Nanobody variants against a bacterial polyketide cyclase/dehydrase/lipid transport protein

A tryptophan on a helix marked the site on this target, a bacterial protein of the polyketide cyclase/dehydrase/lipid transport family. Charged residues shared its helix, and the site also took in hydrophobic strand residues and loops rich in small side chains. The binder was a 118-residue nanobody. Nothing here was measured: the structures were computed, and each gain or loss in binding reflects how a prediction rated that variant's interface.

Target sequence: MATHEARTLQISIQRSWRDVYDYASIPENLPEWASGLTSALQRSGDEWLADSPAGKLRLRFAPPNKLGVLDHWVITETGEKVYIPLRVVANGENSEVTFTLFRLPGMDDEKFTADAAWVMRDLQKLKDVLEVQLIE

Starting nanobody: EVQLVESGGGLVQPGGSLTLSCAASGFTFSTQPMAWYRQAPGKKRELVAGILFVGYESWMDSVKGRFTISRDNAKNSVYLQMNSLRAEDTAVYYCAANPDQRTKKLYWGQGTLVTVSS

This is the structural model for those sequences.
């Protein structure tokens, strides 16, 4: 099969899309809202290193841009590459953040639903962090 | 309190099979990467297999195709099914997690011993 089943997951954040982008595009901020990392990110050339329960991870991020592209890639210790298609766009004066979730080969409905729930919890954390920071 | 309790270790003959279990408590299990590590005498603890974010898994090369990792969110448990066991698989096996992302430390269980011997 040439394409995978996909779901679009999304959350509205009561901050400008620029505020969301400026926070979420900084690799050092990732551990504050994304689950599954055991350490702060450490720069290594054009990549970033972090620890996880499943071993050391390398991360690559989309270059700085003005289009709200927050894509990044997580590369496992054994070389598997996980694409994180994350975007932010304006929604009025505020923002909509979207994530495209793909069903991987062999993934049953229970696992796919669990992954969607995992993503939504991380997106909710991003929203929470950004909406609390309005004070500064 | 975060707790990880491994079980299912024992003595098994080469070519045999064994299933390890890890019961987790004290954190929201369903959204945590989980991993199995092992440590043979005199060697460093090494990653055996892991369940990662977004359905990806990782494996050490020597166990790929022989071991299967799975999770059961209803039971807050992760399993390692070990088939075609070899003498070099002899080690203490540990379950690992990091439920608090703000710390740099993994939580470990006490381990369960697997001995593969004739």
């Amino acid at each position: 099969m040439a394409t995978h089943e996909a779901r679009t997951l999304q959350i509205s954040i009561q901050r400008s899309w620029r505020d969301v982008y400026d926070y979420a595009s900084i690799p050092e901020n990732l551990p504050e809202w994304a689950s599954g990392l055991t350490s702060a990110l450490q720069r290594s050339g054009d990549e970033w290193l972090a620890d996880s329960p499943a071993g050391k991870l390398r991360l690559r991020f989309a270059p700085p841009n003005k289009l709200g592209v927050l894509d990044h890639w997580v590369i496992t210790e054994t070389g598997e590459k996980v694409y994180i298609p994350l975007r932010v766009v304006a929604n009025g004066e505020n923002s909509e953040v979207t994530f495209t979730l793909f069903r991987l080969p062999g993934m049953d409905d229970e696992k796919f639903t669990a992954d969607a729930a995992w993503v939504m919890r991380d997106l909710q954390k991003l929203k929470d962090v950004l909406e609390v920071q309005l004070i500064e | 309190e975060v707790q990880l309790v491994e079980s299912g270790g024992g003595l098994v003959q080469p070519g045999g099979s064994l299933t390890l279990s890890c019961a987790a408590s004290g954190f929201t299990f369903s959204t945590q990467p989980m991993a199995w590590y092992r440590q043979a005498p005199g060697k460093k603890r090494e990653l055996v297999a892991g369940i990662l974010f977004v359905g990806y898994e990782s494996w050490m090369d020597s166990v790929k195709g022989r071991f299967t990792i799975s999770r059961d969110n209803a039971k807050n448990s992760v399993y390692l099914q070990m088939n075609s066991l070899r003498a070099e698989d002899t080690a203490v096996y540990y379950c690992a997690a990091n439920p608090d992302q703000r710390t740099k430390k993994l939580y470990w269980g006490q381990g369960t011993l697997v001995t593969v011997s004739s």

Residues are numbered sequentially along each chain, not by an antibody scheme. In the starting model, target W118 was contacted by binder T31 and P33 from CDR1 and F53 from CDR2. The target loop bearing P53 and A54 met residues from all three CDRs, along with framework Y37 and L47. Each design made one edit to the parent, meaning the best nanobody up to that point.

Design 1. A96T added a small, branched hydroxyl side chain at the base of CDR3, where the alanine had only grazed target P53. Predicted binding was essentially unchanged, and the parent was kept. The threonine could not be placed reliably, so no contacts were available to explain the result.

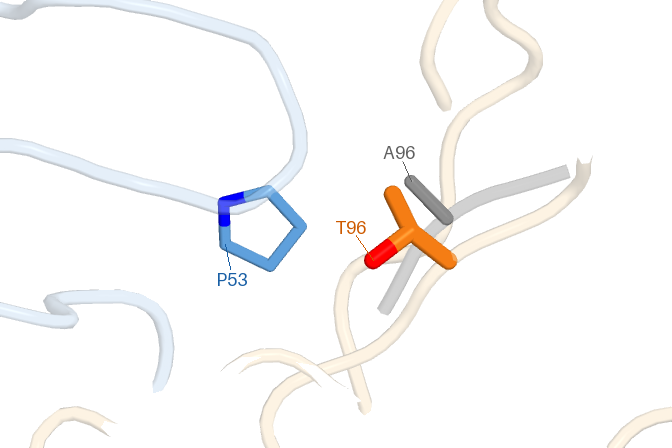
Binder edit A96T beside target P53, with the old side chain in gray, the new one in orange and the target residue in blue. These views use one predicted model apiece and draw its polar contacts as dashes; the text counts only contacts that most of the models share.

Design 2. T103A trimmed a CDR3 threonine that had brushed target T38 and S39. The prediction came out level with the parent, which stayed in place. The alanine's position was uncertain, but the tie suggested that the threonine's hydroxyl and methyl groups had contributed little.

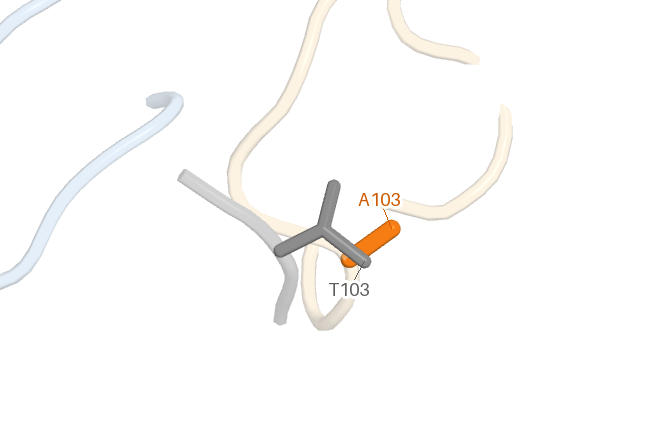
Binder edit T103A, with no target residue near enough to be drawn.

Design 3. T31V exchanged a hydroxyl for a methyl group in CDR1, where the threonine had rested against target W118 and R121. There was neither a predicted gain nor a loss, and the edit was set aside. Valine kept both contacts, added target A117 and made a backbone hydrogen bond to R121, while binder K104 settled against target T38. The added contacts did not translate into a better prediction.

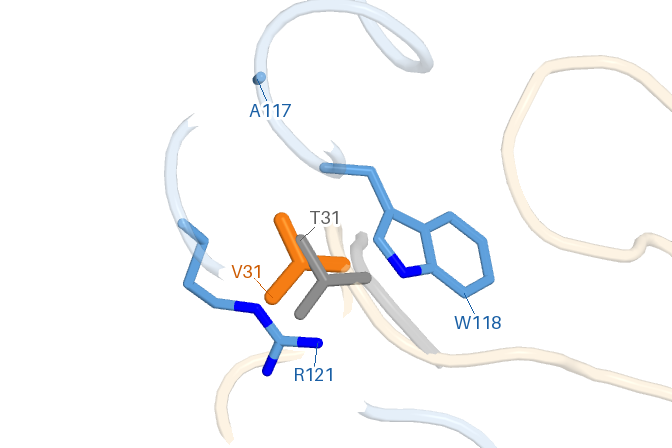
Binder edit T31V with target A117, W118 and R121.

Design 4. T31Y put a large aromatic side chain in place of the same threonine, next to target W118 and R121. This brought a predicted gain, and the design became the parent. Tyrosine lay along target A114, A117 and W118, with a backbone hydrogen bond to R121. Valine had made that bond without benefit, so the likelier cause was the longer side chain's reach over the helix, where small alanines leave room for a ring.

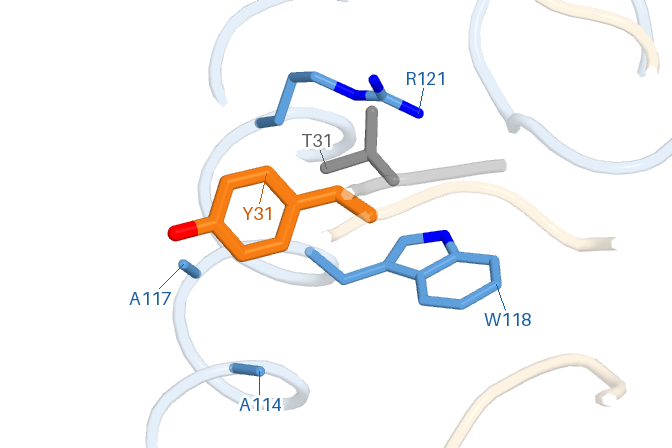
Binder edit T31Y with target A114, A117, W118 and R121.

Design 5. Y31D replaced that tyrosine, which had covered target A114, A117 and W118 and bonded through its backbone to R121, with a short acid. Predicted binding held about steady, and the parent retained Y31. Aspartate gave up those contacts and formed a salt bridge with target K125. The charge pair may have made up for the lost packing, which would mean that this position had more than one way to engage the target.

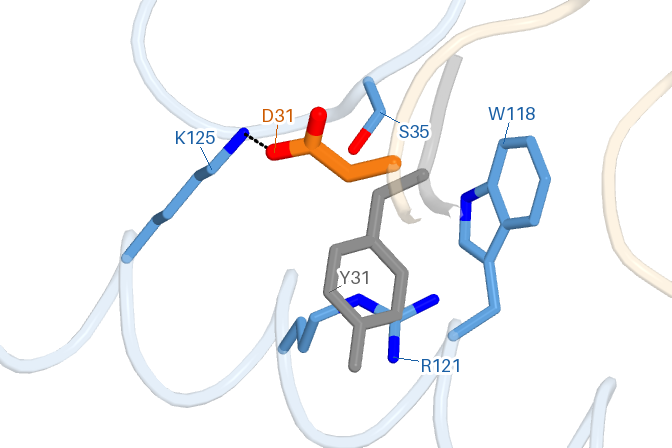
Binder edit Y31D with target S35, W118, R121 and K125, the old binder superimposed on the new pose.

Design 6. Y56K swapped a CDR2 tyrosine, which had leaned on target V82 and L104, for lysine. A large predicted loss followed, and the edit was dropped. No dependable pose emerged for the lysine. Valine and leucine offer a nonpolar surface, which probably suited a broad ring much better than a flexible chain ending in a charge.

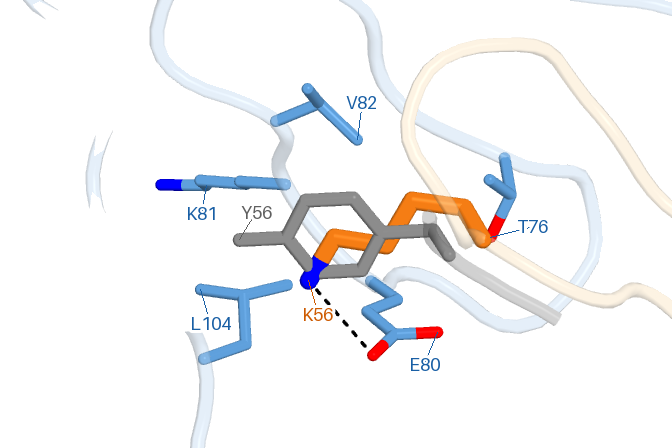
Binder edit Y56K with target T76, E80, K81, V82 and L104.

Design 7. L52R introduced arginine in CDR2, where leucine had contacted target A54 and T76. The predicted loss was large, so the parent stood. The model did not settle on a placement for the arginine. Its length, its charge or simply the removal of a compact hydrophobic side chain could each have been responsible.

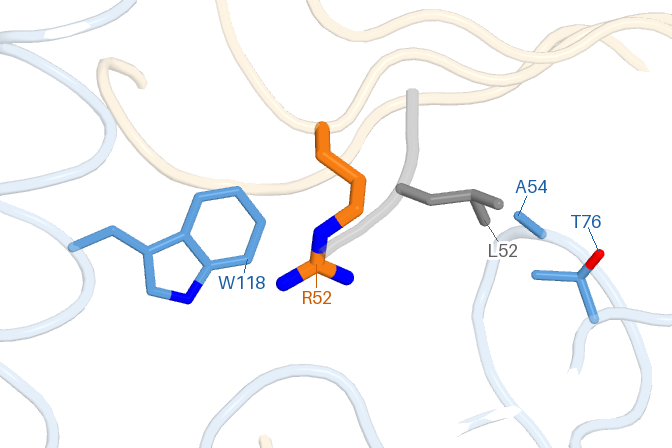
Binder edit L52R with target A54, T76 and W118, the variant superimposed on the parent's pose.

Design 8. A35W replaced a CDR1 alanine that had sat against target A54 with tryptophan. The design was rejected with a large predicted loss. Its geometry was unreliable, but a contact between alanines implies a close approach of the two backbones, and an indole ring probably had no room there.

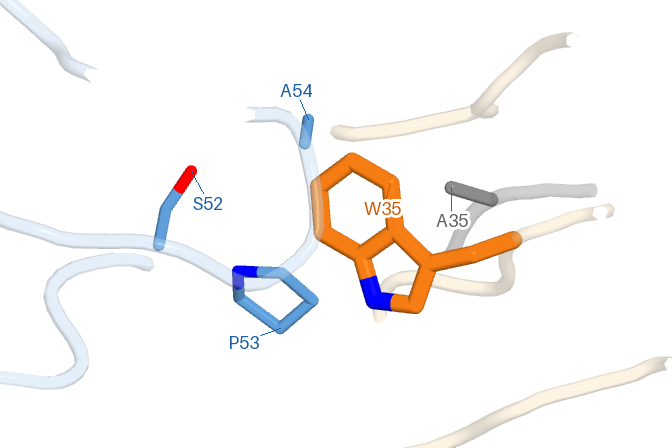
Binder edit A35W with target S52, P53 and A54.

Design 9. Q32V placed valine at a CDR1 position where glutamine had made only glancing contact with target W118 and R121. It gave a predicted loss, and Q32 was kept. The valine's pose was unresolved, and such light original contacts explained little. One possibility was that branching close to the backbone disturbed the loop that positioned binder residues 31 and 33.

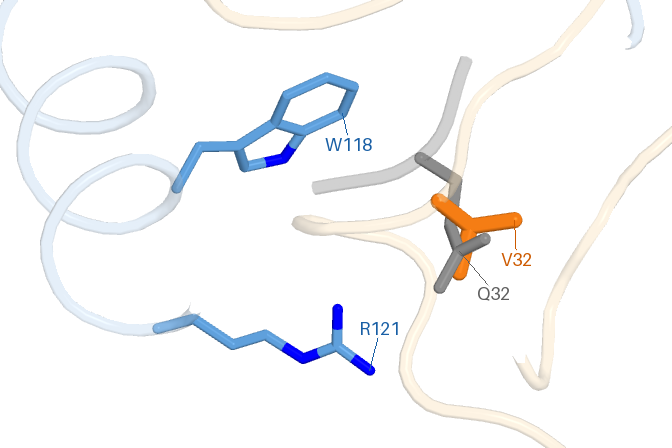
Binder edit Q32V with target W118 and R121.

Design 10. P33D put aspartate in place of the CDR1 proline that had nestled among target G36, P53 and W118. The result was a large predicted loss, leaving the parent as it was. No trustworthy contacts could be assigned to the aspartate. A carboxylate is costly to take out of water, and these largely nonpolar neighbors probably offered little in return.

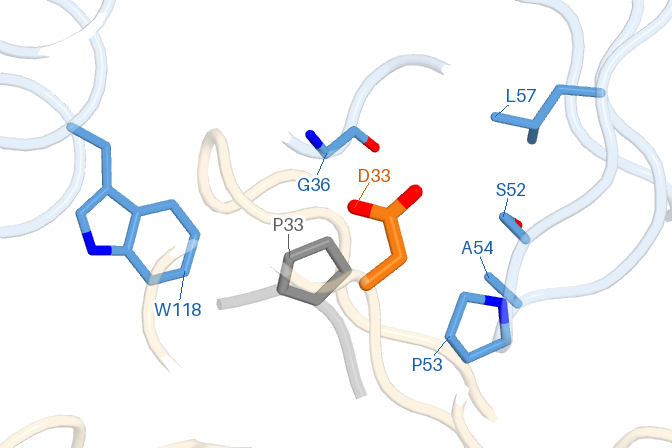
Binder edit P33D with target residues including G36, P53, A54 and W118.

Design 11. L106M substituted methionine for a CDR3 leucine that had lain against target P53. The prediction showed no real change, and the edit was not carried forward. Methionine met the same proline, suggesting that either of these similarly sized hydrophobic side chains could cover its ring.

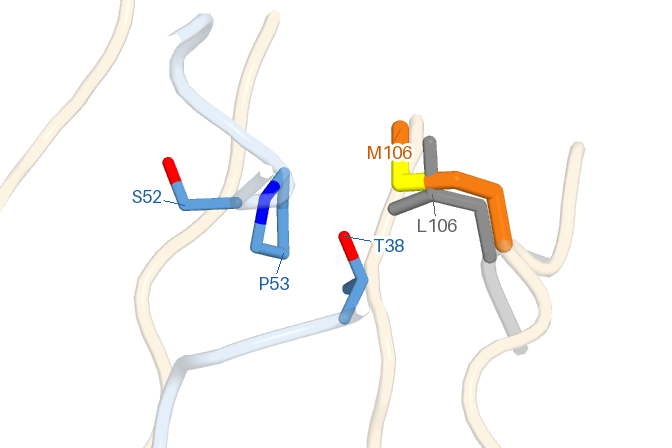
Binder edit L106M with target T38, S52 and P53.

Design 12. L52S shortened the CDR2 leucine that had touched target A54 and T76 to a small polar residue. This produced a large predicted loss, and leucine stayed. The serine had no well-defined pose. Since both serine and arginine fared badly, excess size could not be the whole explanation. More likely the leucine's nonpolar bulk mattered, either against the target or in supporting CDR2.

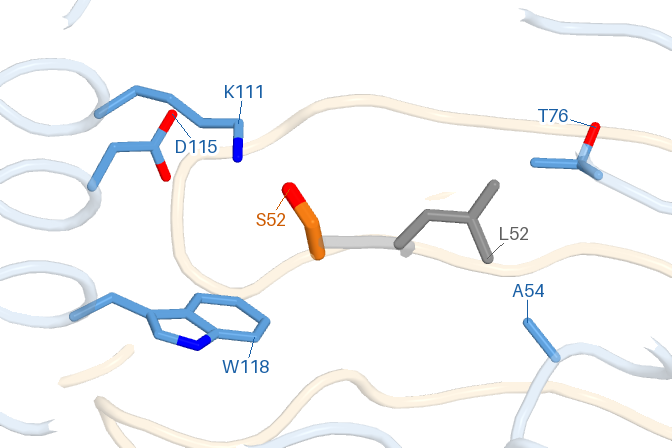
Binder edit L52S with target A54, T76, K111, D115 and W118, the variant superimposed on the parent's pose.

Design 13. G55Q added a side chain to a CDR2 glycine whose backbone had hydrogen-bonded to target D115. The parent was kept after a predicted loss. Whether the bond survived was unclear, as the glutamine could not be located with confidence. Glycine permits tight turns and close approaches, and a side chain may have interfered with either.

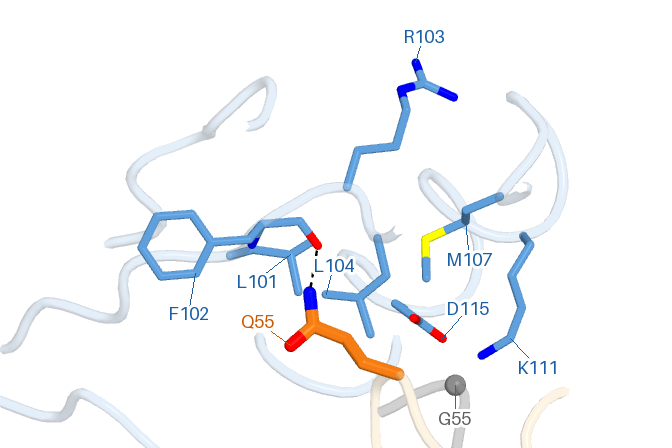
Binder edit G55Q with target residues including L101, L104, M107, K111 and D115.

Design 14. A35I enlarged the alanine facing target A54 to a branched aliphatic residue. A predicted loss ruled it out, though the loss was smaller than with tryptophan. The new contacts were again uncertain. The order of alanine, isoleucine and tryptophan was consistent with a tight space in which the penalty grew with size.

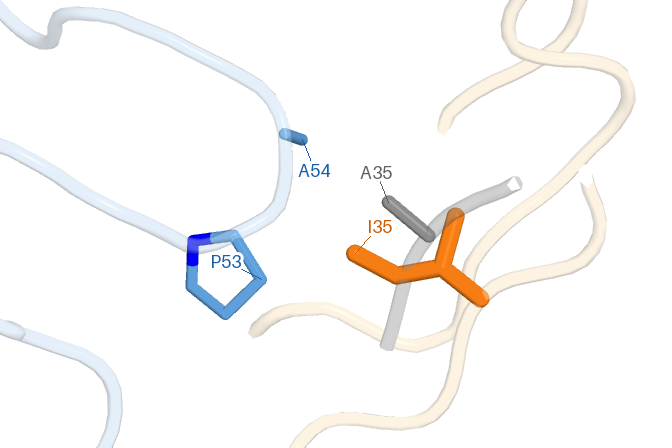
Binder edit A35I with target P53 and A54.

Design 15. S30L changed a CDR1 serine that had no consistent contact with the target to leucine. It registered a predicted loss and was discarded. With no reliable pose for the leucine, contacts did not account for this. The serine may have helped the loop hold its shape.

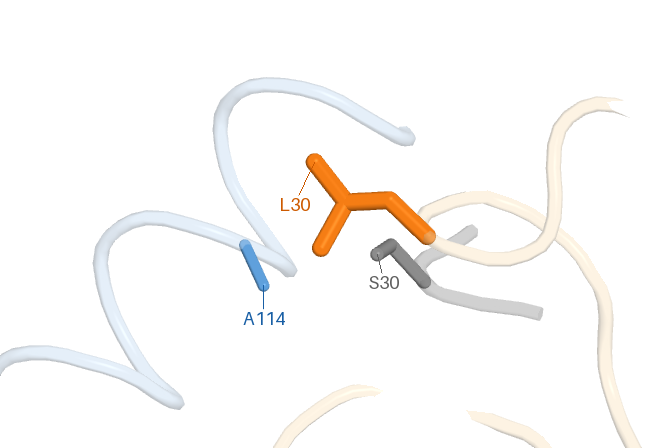
Binder edit S30L with target A114, the variant superimposed on the parent's pose.

Design 16. P33V replaced the proline among target G36, P53 and W118 with valine. The predicted gain was large, and this design, T31Y+P33V, became the parent. Valine touched the same target residues, but the interface shifted around CDR2. Binder V54 reached target L101, binder W59 formed a backbone hydrogen bond to target E80, and binder L52 left target A54 and T76. Unlike aspartate, valine kept the position nonpolar, and doing so without proline's backbone constraint may have let the nanobody sit better against the target's strands.

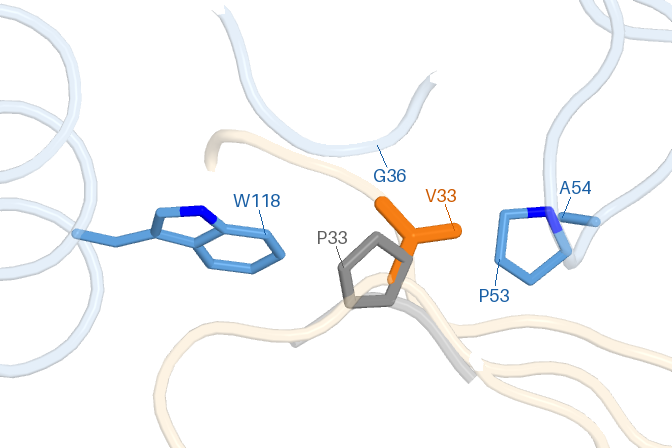
Binder edit P33V with target G36, P53, A54 and W118.

Design 17. A97F introduced a phenyl ring near the base of CDR3, where alanine had been just within reach of target P53. The outcome was a predicted loss, so A97 remained. Phenylalanine still only skimmed that proline. Its bulk bought no further packing on the target and may have crowded neighboring binder residues.

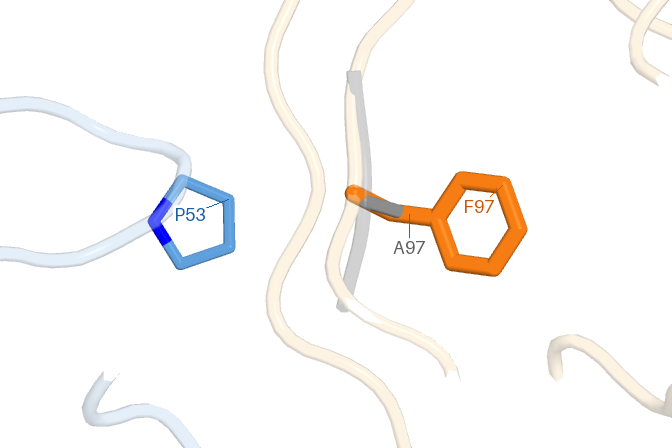
Binder edit A97F with target P53.

Design 18. M34T exchanged a CDR1 methionine, in marginal contact with target P53, for threonine. A predicted gain made this design the parent. Threonine had no lasting contact with the target, although binder L47 now also met target E77. The effect was probably indirect: this position usually points into the nanobody's core, where a smaller residue could adjust how its neighbors are presented.

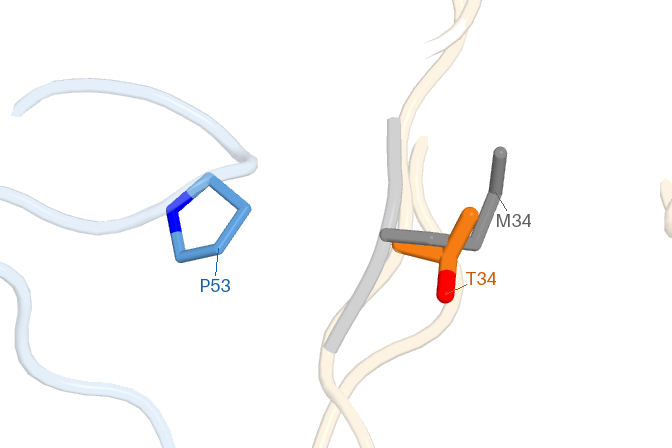
Binder edit M34T with target P53.

The best design overall was design 18, which carried T31Y+P33V+M34T. It showed a large predicted gain over the starting nanobody, and its interface was modelled with confidence.

Final nanobody: EVQLVESGGGLVQPGGSLTLSCAASGFTFSYQVTAWYRQAPGKKRELVAGILFVGYESWMDSVKGRFTISRDNAKNSVYLQMNSLRAEDTAVYYCAANPDQRTKKLYWGQGTLVTVSS

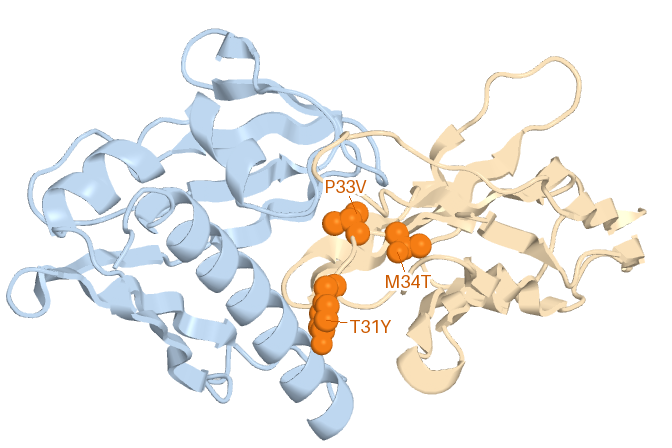
The whole final complex, with the target in pale blue, the binder in pale orange and the side chains changed by T31Y+P33V+M34T as orange spheres.

The predictions favored a binder that surrounded target W118 with nonpolar surface, supplied in the final model by binder Y31, V33 and F53. Position 33 did best with a compact hydrophobic side chain, valine ranking far above proline and aspartate far below it. Position 31 did better with tyrosine along the helix than with threonine or valine, though an aspartate paired with target K125 served about as well. On the strand side, the predictions preferred binder Y56 to lysine against target V82 and L104, and glycine to glutamine at binder 55, beside target D115. Binder F53 and V54 also covered the hydrophobic strands around target I84, F99 and L101, but neither was varied.

At the target's P53 and A54 loop, the predictions favored a small residue at binder 35 and accepted leucine or methionine at 106, while the unedited framework Y37 hydrogen-bonded to the loop's backbone. They argued against bulk at binder 35 and 97, an acid at 33, and the aliphatic replacements tried at 30 and 32. They also disfavored polar residues at binder 52, although those were tested only while L52 still touched the target. Just behind the interface, they favored threonine over methionine at binder 34, probably for the way it positioned the residues that met the target.